Side-chain changes in an antibody Fv modelled against FlbD

A phenylalanine in a loop near the amino terminus was the most distinctive residue of the site studied on FlbD, a flagellar protein from Bacillales. It offered an aromatic ring on a surface otherwise rich in charged and polar side chains.

The target sequence was: MITLTNFKGDTFTLNAMYIEKVESLPDTTITLVNGKKYFVKETEKEVSKLSQRFYEKIGMLPWHQQVGEESGK

The starting antibody Fv was: VH: QITLKESGPTLVKPTQTLTLTCTVSGFSLTFYRVHWIRQPPGKALEWLGVIYFAGESAYNAAFMSRLTITKDNSKNQVVLTMNNMDPVDTATYYCAREDHKSGTSDYWGQGTLVTVSS VL: DIQMTQSPSSLSASVGDRVTITCKASQDIIDALAWYQQKPGKAPKLLIYDASNRATGVPDRFSGSGYGTDFTFTISSLQPEDIATYFCQQVYSVRRTFGQGTKLEIK

Modelled complex:
């Protein structure tokens, strides 16, 4: 789970596995695979780094239980 | 052709409210964020806050209690309001446009010096 | 908030010298660092974005490098018009922070 901030200033947690894309045009917009959108105060670079850290954590699972890991490594 | 210009009072008394207007040209406030930055004479740049294209704002924690940034897209104006001014708030105040891709301030206004004094 | 520590605070050099300024972030900011030049009485001007990319119209004697927490700004051959104060800024977090600045003077 990654912690993000909405435009009201409230924090929420999001499962980064379900992020389809992150755009900074216009403001930082997270689109989930189910089509839901979240607008966050974090920068696109910050969201990308938080997601990378999440994938690194789950990428330590055994090979036969393979999950998504490494955004572009 | 991209310009930003700060306008407002150059002298404010302690405890009064400062209102500065940033008038922009050559780009749309519906697509670009605008930042406010200040610089006390001879000192470092100090980031104050940003207004998002959606109209929400984020602030430096040290100023959150007395700082408001708003905008009017149709007037091409971003407005800084700072309550309870003190002599330590004497500074040159800048507005600056954020570049979408890098997140940096690629265009700056000329700045306006605001003096806070009795 | 992310602290940006810039050094030196002031620097005196001769025309033609290689000048190096450093900036250190209190946490990993990847490449989200800018360098600005501020000439006396003027607004800052963006020189470097994404740690190493020159902004449009910036002479190639200006360069930047670094990733993570440690960043370097270099003027390969100092020119008289480069008298200015130089600032780093992190743009990783929504709450931007600047280094304290480096005042560059010509001997």
């Amino acid at each position: 789970m990654i912690t993000l901030t909405n435009f009201k200033g409230d924090t929420f947690t999001l499962n980064a596995m379900y992020i389809e894309k992150v755009e900074s045009l216009p403001d930082t917009t997270i689109t989930l695979v189910n089509g839901k959108k979240y607008f966050v105060k974090e920068t696109e670079k910050e969201v990308s780094k938080l997601s990378q850290r999440f994938y690194e954590k789950i990428g330590m699972l055994p090979w036969h239980q393979q999950v998504g890991e490494e955004s572009g490594k | 052709q991209i310009t930003l210009k700060e306008s407002g009072p150059t002298l404010v008394k302690p405890t009064q409210t400062l209102t500065l207007t940033c008038t922009v040209s050559g780009f749309s406030l519906t697509f670009y964020r605008v930042h406010w930055i200040r610089q006390p004479p001879g000192k470092a740049l100090e980031w104050l806050g940003v207004i998002y294209f959606a109209g929400e704002s984020a602030y430096n924690a040290a100023f959150m209690s007395r700082l408001t940034i708003t905008k009017d897209n149709s007037k091409n104006q971003v407005v800084l309001t700072m309550n309870n001014m003190d002599p330590v708030d004497t500074a040159t105040y800048y507005c600056a446009r954020e570049d979408h891709k890098s997140g940096t301030s690629d265009y700056w206004g000329q700045g306006t010096l605001v003096t806070v004094s009795s | 908030d992310i602290q940006m520590t810039q050094s030196p605070s002031s620097l005196s050099a001769s025309v033609g010298d290689r000048v190096t300024i450093t900036c250190k972030a209190s946490q990993d900011i990847i490449d989200a660092l800018a360098w600005y030049q501020q000439k006396p009485g003027k607004a800052p001007k963006l020189l470097i974005y994404d740690a190493s990319n020159r902004a449009t119209g910036v002479p190639d004697r200006f360069s930047g490098s670094g990733y993570g927490t440690d960043f370097t700004f270099t003027i390969s051959s100092l020119q008289p018009e480069d008298i200015a104060t130089y600032f780093c800024q992190q743009v990783y977090s929504v709450r931007r922070t600047f280094g304290q600045g480096t005042k560059l003077e010509i001997k």

All structures and outcomes here came from prediction rather than measurement. Binder residues carry the prefix VH or VL, and those without one belong to the target. Numbering runs sequentially along each chain and follows no antibody scheme. Each mutant was made from the best design so far and compared with it.

The first mutant changed A to Q at VL position 32, in CDR-L1. The starting design had no reliable placement on the target, so the alanine had no assignable contacts. On a quick pass, the change seemed to hurt predicted binding. The longer, polar side chain left the placement uncertain, and no contact could explain the decline. The starting design was kept.

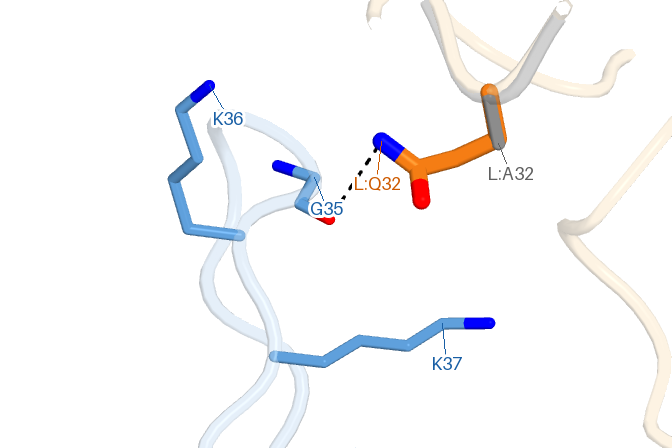
A to Q at VL position 32, with the old binder laid onto the new pose, the old side chain in gray, the new one in orange and target G35, K36 and K37 in blue. Only one of the repeated predictions is pictured each time, with dashes for its possible hydrogen bonds; the discussion ignores those that don't recur across predictions.

The second mutant changed Y to K at VL position 92, in CDR-L3, exchanging an aromatic ring with unknown partners for a flexible positive side chain. On the matter of this lysine, modelled binding suffered. The mutant found no dependable pose either, so loss of the ring could not be told apart from addition of the charge.

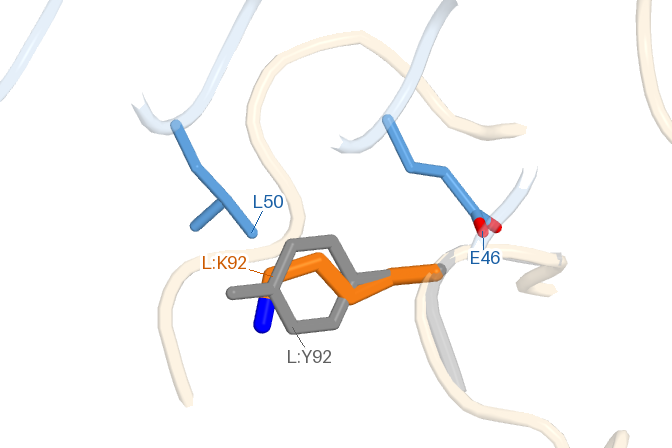
Y to K at VL position 92 beside target E46 and L50, with the old binder laid onto the new pose.

In CDR-L1, a change of D to L at VL position 28 replaced an acid, whose contacts were likewise unknown, with a hydrophobic group of similar shape. Given this change, the model expected diminished binding. The acid may have been useful against a lysine-rich target, but there was no trustworthy complex in which to check.

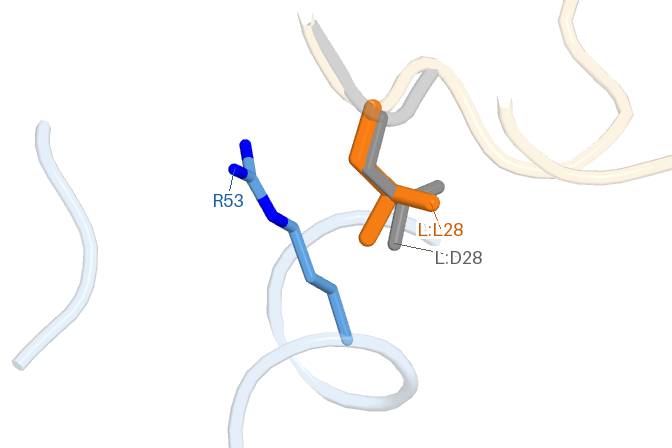
D to L at VL position 28 beside target R53, with the old binder laid onto the new pose.

The next mutant combined R to S at VH position 33, in CDR-H1, with D to N at VL position 28. Neither original charge had an established partner. At a quick look, the pair seemed to weaken predicted binding. The orientation of the Fv remained unresolved, and the loss could not be assigned to either change.

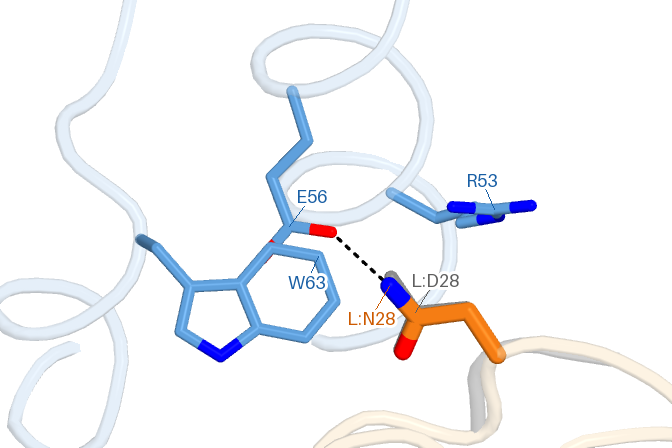
D to N at VL position 28 beside target R53, E56 and W63, with the old binder laid onto the new pose.

A change of D to G at VL position 31 removed another CDR-L1 acid of undetermined role. As for binding, the computed result was poorer. Glycine both deletes a charge and frees the backbone, and with the pose still unsettled either effect could have been responsible.

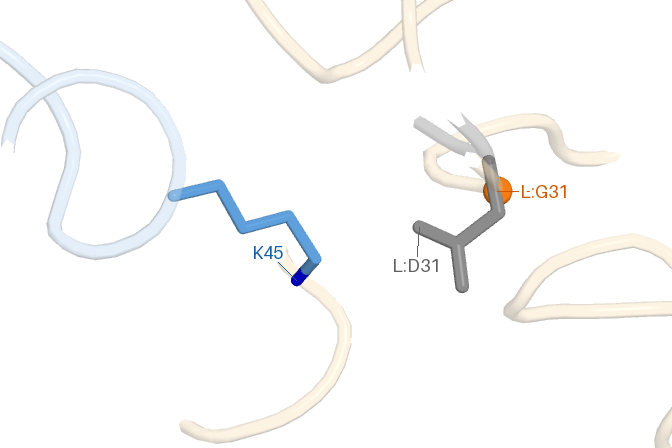
D to G at VL position 31, shown with target K45.

In CDR-H2, a change of Y to G at VH position 52 removed an entire aromatic side chain whose contacts could not be read from the starting model. Given the glycine, binding was expected to diminish. No credible pose emerged to show why, and the starting design remained the best so far.

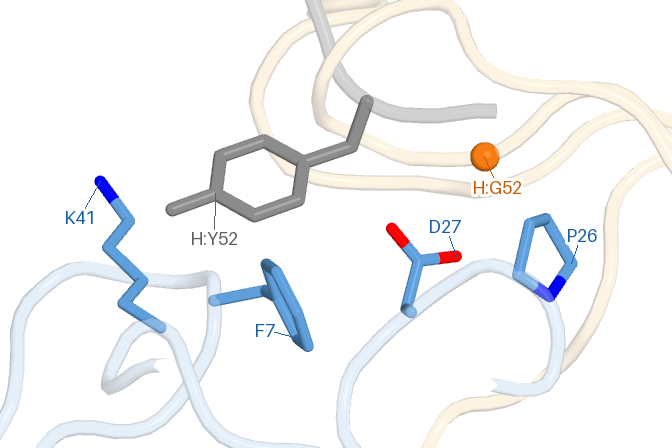
Y to G at VH position 52, shown with target F7, P26, D27 and K41.

Two phenylalanines without assignable contacts were then replaced together: F to D at VH position 31, in CDR-H1, and F to I at VH position 53, in CDR-H2. On a first reading, the pair seemed to help predicted binding greatly. The Fv now took a defined position on the target. VH I53 rested against the loop residues P26 and D27, and its backbone formed a hydrogen bond with D27, while VH D31 only grazed P26. The smaller, branched isoleucine may have fitted this loop more easily than a ring, or the acid may have relieved an awkward hydrophobic group at the rim. Neither change was tested alone, so the credit belonged to the pair. Both were carried forward in the new best design so far.

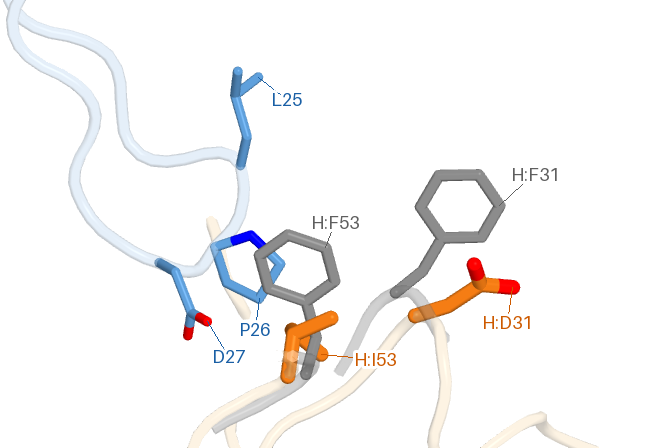
F to I at VH position 53 and F to D at VH position 31, shown with target L25, P26 and D27.

The following mutant changed Y to R at VL position 92. In the best design so far, this tyrosine lay against the helical residues K45, E46 and K49, and its backbone was hydrogen bonded to T43. On the matter of the arginine, predicted binding suffered severely, and the Fv could no longer be placed with confidence. An aromatic ring can lie along the hydrocarbon stems of lysines, whereas arginine would bring another positive charge between them. That reading also agreed with the earlier result for lysine at this position. The tyrosine was retained.

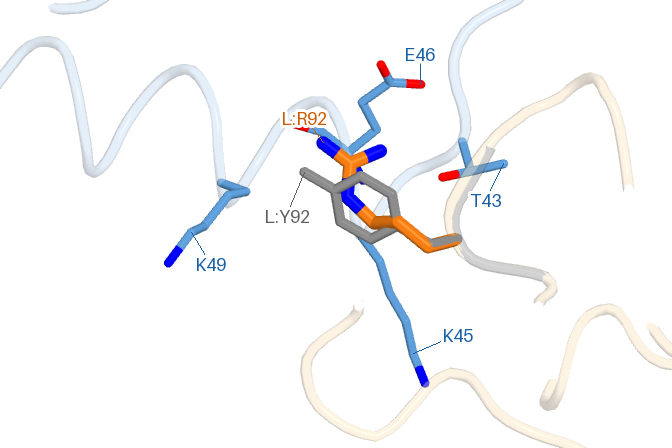
Y to R at VL position 92 beside target T43, K45, E46 and K49, with the mutant laid onto the earlier design's pose.

Another mutant joined Y to W at VH position 52 with D to K at VL position 50, in CDR-L2. VH Y52 had nestled among F7, D27 and K41 and formed a hydrogen bond to the backbone of K41, while VL D50 had made a salt bridge with K45. Given both changes, the model expected greatly diminished binding, and it offered no dependable pose. Tryptophan is bulkier than tyrosine and lacks its hydroxyl, and the new lysine would have faced a like charge. Either could plausibly have disrupted the interface, and neither was kept.

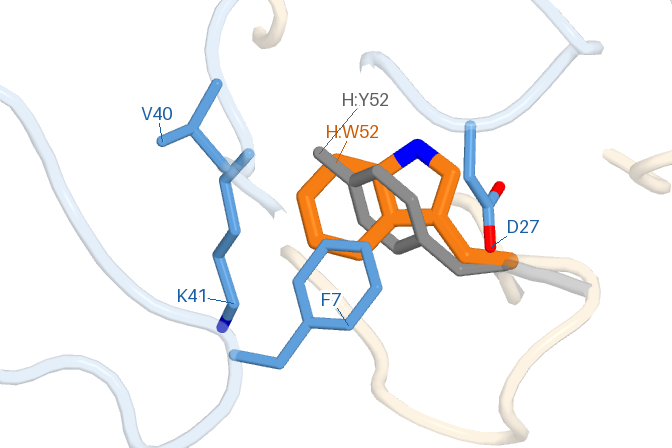
Y to W at VH position 52 beside target F7, D27, V40 and K41, with the mutant laid onto the earlier design's pose.

A change of A to W at VH position 54, in CDR-H2, enlarged a residue that had touched F7 and bonded to D27 through its backbone. A quick pass suggested that the tryptophan hurt modelled binding. Both interactions survived, and the indole added packing against D27, so the contacts alone did not explain the decline. Possibly the large ring crowded a space suited to a methyl group, or shielded the target's acid from water. The alanine stayed.

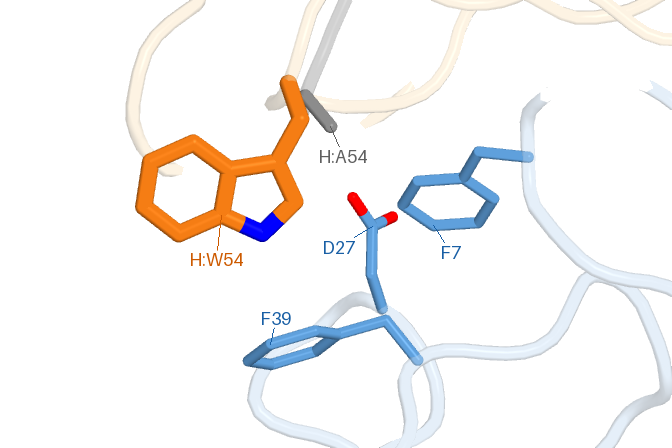
A to W at VH position 54, shown with target F7, D27 and F39.

The next pair was R to N at VH position 33 and Y to D at VL position 92. The arginine had formed a salt bridge with D27, leaned on P26 and donated a hydrogen bond to that proline's backbone. The tyrosine had covered K45, E46 and K49. Where this pair was concerned, computed binding suffered heavily, and the defined pose disappeared. Asparagine has neither the reach nor the charge of arginine, and aspartate, although complementary to lysine, cannot supply a ring's broad surface. The share of each change remained unknown, and both were set aside.

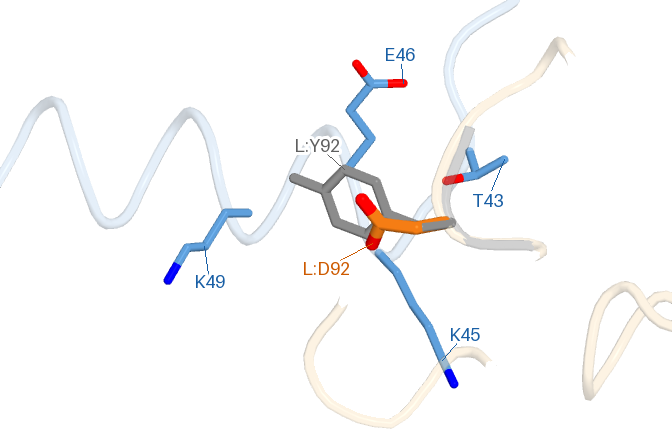
Y to D at VL position 92 beside target T43, K45, E46 and K49, with the mutant laid onto the earlier design's pose.

A single change of Y to E at VH position 52 replaced the ring lying among F7, D27 and K41 with an acid. Given the glutamate, the model expected much weaker binding, and no reliable complex formed. Any attraction to K41 was apparently outweighed by lost packing, perhaps together with repulsion from D27. Since glycine had also fared poorly here, the simplest inference was that the tyrosine itself mattered.

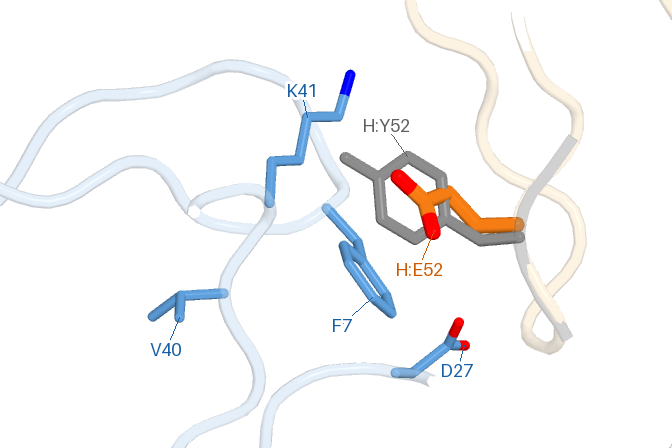
Y to E at VH position 52 beside target F7, D27, V40 and K41, with the mutant laid onto the earlier design's pose.

A further mutant carried Y to R at VH position 52 and D to G at VL position 50, altering both the ring beside F7 and the acid paired with K45. On a quick assessment, these changes seemed to hurt predicted binding badly. The placement was too uncertain to yield new contacts. Loss of the tyrosine might have sufficed, as the glutamate mutant suggested, but the missing salt bridge could also have contributed. The best design so far was unchanged.

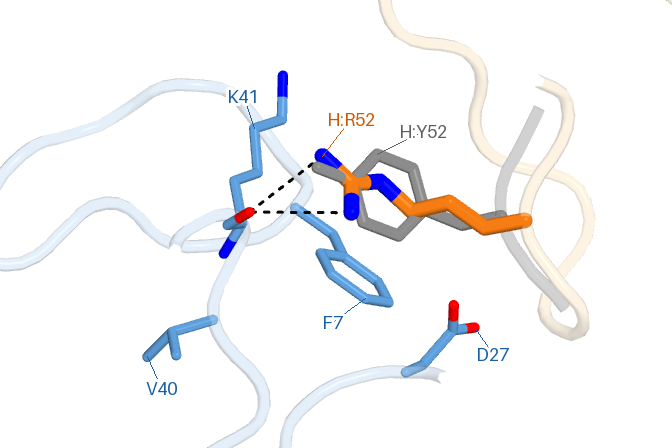
Y to R at VH position 52, shown with target F7, D27, V40 and K41.

Farther along CDR-H2, a change of E to T at VH position 56 shortened and neutralized a side chain that had rested on F7. On the matter of this threonine, predicted binding improved. VH T56 preserved the packing against F7 and added a hydrogen bond to its backbone. Threonine holds a methyl and a hydroxyl close to the main chain, which probably let it serve both purposes without placing a charge beside the ring. The change was carried forward in the new best design so far.

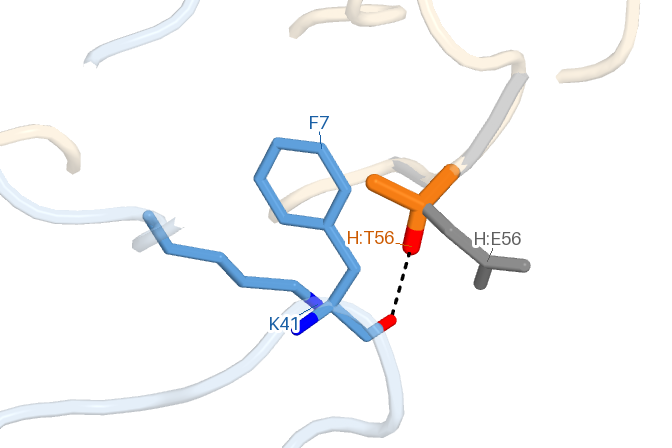
E to T at VH position 56, shown with target F7 and K41.

In CDR-L3, a change of S to D at VL position 93 altered a residue that had only brushed T43 and E46. Given the aspartate, the model expected diminished binding. The new carboxylate lay close to that of E46, making repulsion the likely cause. A position with little contact of its own could apparently still impose a penalty, and the serine was kept.

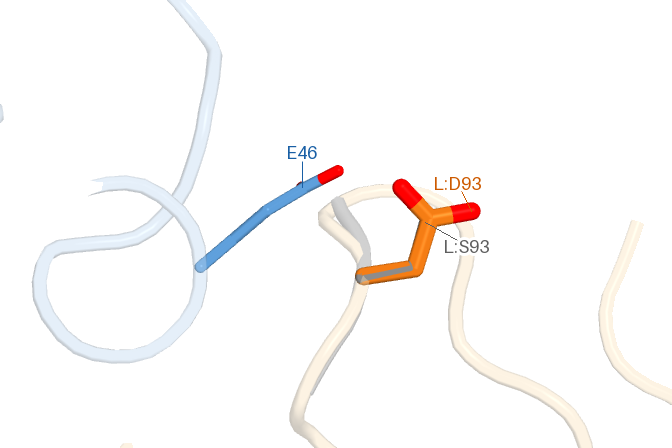
S to D at VL position 93, shown with target E46.

Beside it, a change of V to Y at VL position 94 enlarged a side chain that had made only glancing contact with K41, T43 and E46. On a quick pass, the tyrosine seemed to help modelled binding. Its ring settled against the loop residues K41 and E42, probably covering surface that valine was too short to reach. The interface also adjusted elsewhere: VH R33 gained a hydrogen bond to the backbone of S24, and VH H100, in CDR-H3, shifted its packing from P26 to L25. Part of the gain may therefore have arisen away from the change, which was kept.

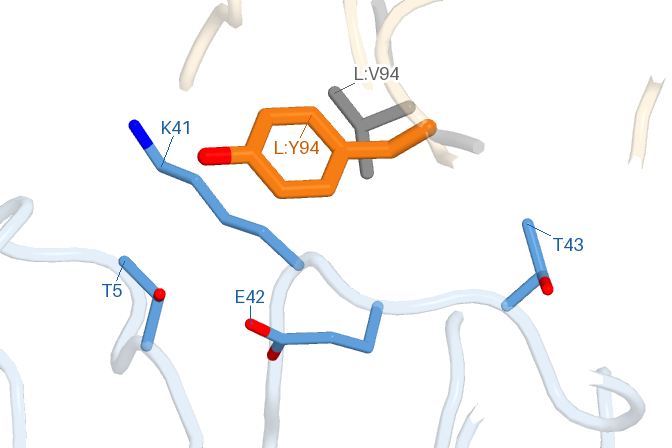
V to Y at VL position 94, shown with target T5, K41, E42 and T43.

This mutant was the best design overall. It differed from the start by F to D at VH position 31, F to I at VH position 53, E to T at VH position 56 and V to Y at VL position 94. Its predicted binding was far better than that of the starting design, although confidence in the modelled interface was only moderate.

Its sequence was: VH: QITLKESGPTLVKPTQTLTLTCTVSGFSLTDYRVHWIRQPPGKALEWLGVIYIAGTSAYNAAFMSRLTITKDNSKNQVVLTMNNMDPVDTATYYCAREDHKSGTSDYWGQGTLVTVSS VL: DIQMTQSPSSLSASVGDRVTITCKASQDIIDALAWYQQKPGKAPKLLIYDASNRATGVPDRFSGSGYGTDFTFTISSLQPEDIATYFCQQVYSYRRTFGQGTKLEIK

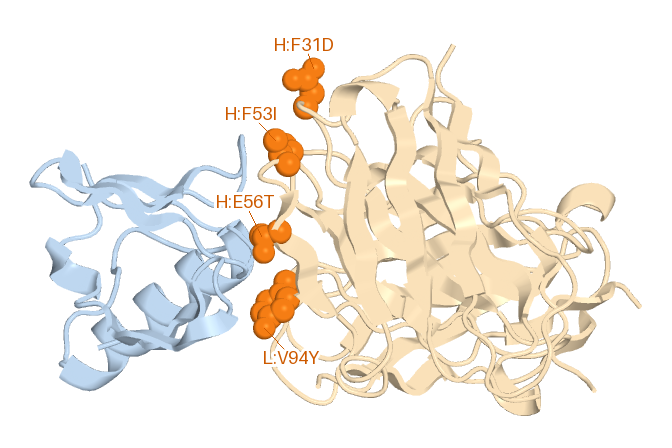
The whole final complex, with the target in pale blue, the binder in pale orange and the side chains that differ from the start as orange spheres.

Against the target's loops, the predictions favored close packing combined with backbone hydrogen bonds. Tyrosine at VH 52 lay among F7, D27 and K41, and arginine at VH 33 paired with D27 while reaching the backbones of S24 and P26. Around them, the preferred side chains were modest in size: isoleucine at VH 53, introduced together with aspartate at VH 31, alanine at VH 54 and threonine at VH 56. The backbones of VH S57 and VH H100 bonded to K41 and S24 respectively, though neither position was varied. A larger aromatic side chain was favored at VL 94, against K41 and E42.

Against the helix, the predictions favored tyrosine at VL 92, with VL I30 also lying along K45 and K49. Acids met the charges of those lysines, VL D31 and VL D50 at K45 and VL D28 at K49, although VL D50, like VH R33, was never changed alone. The predictions disfavored replacing the tyrosine at VH 52 or VL 92, removing the CDR-L1 acids, putting tryptophan at VH 54 or glutamine at VL 32, and bringing like charges together, whether a base near K45 and K49 or an acid at VL 93 beside E46.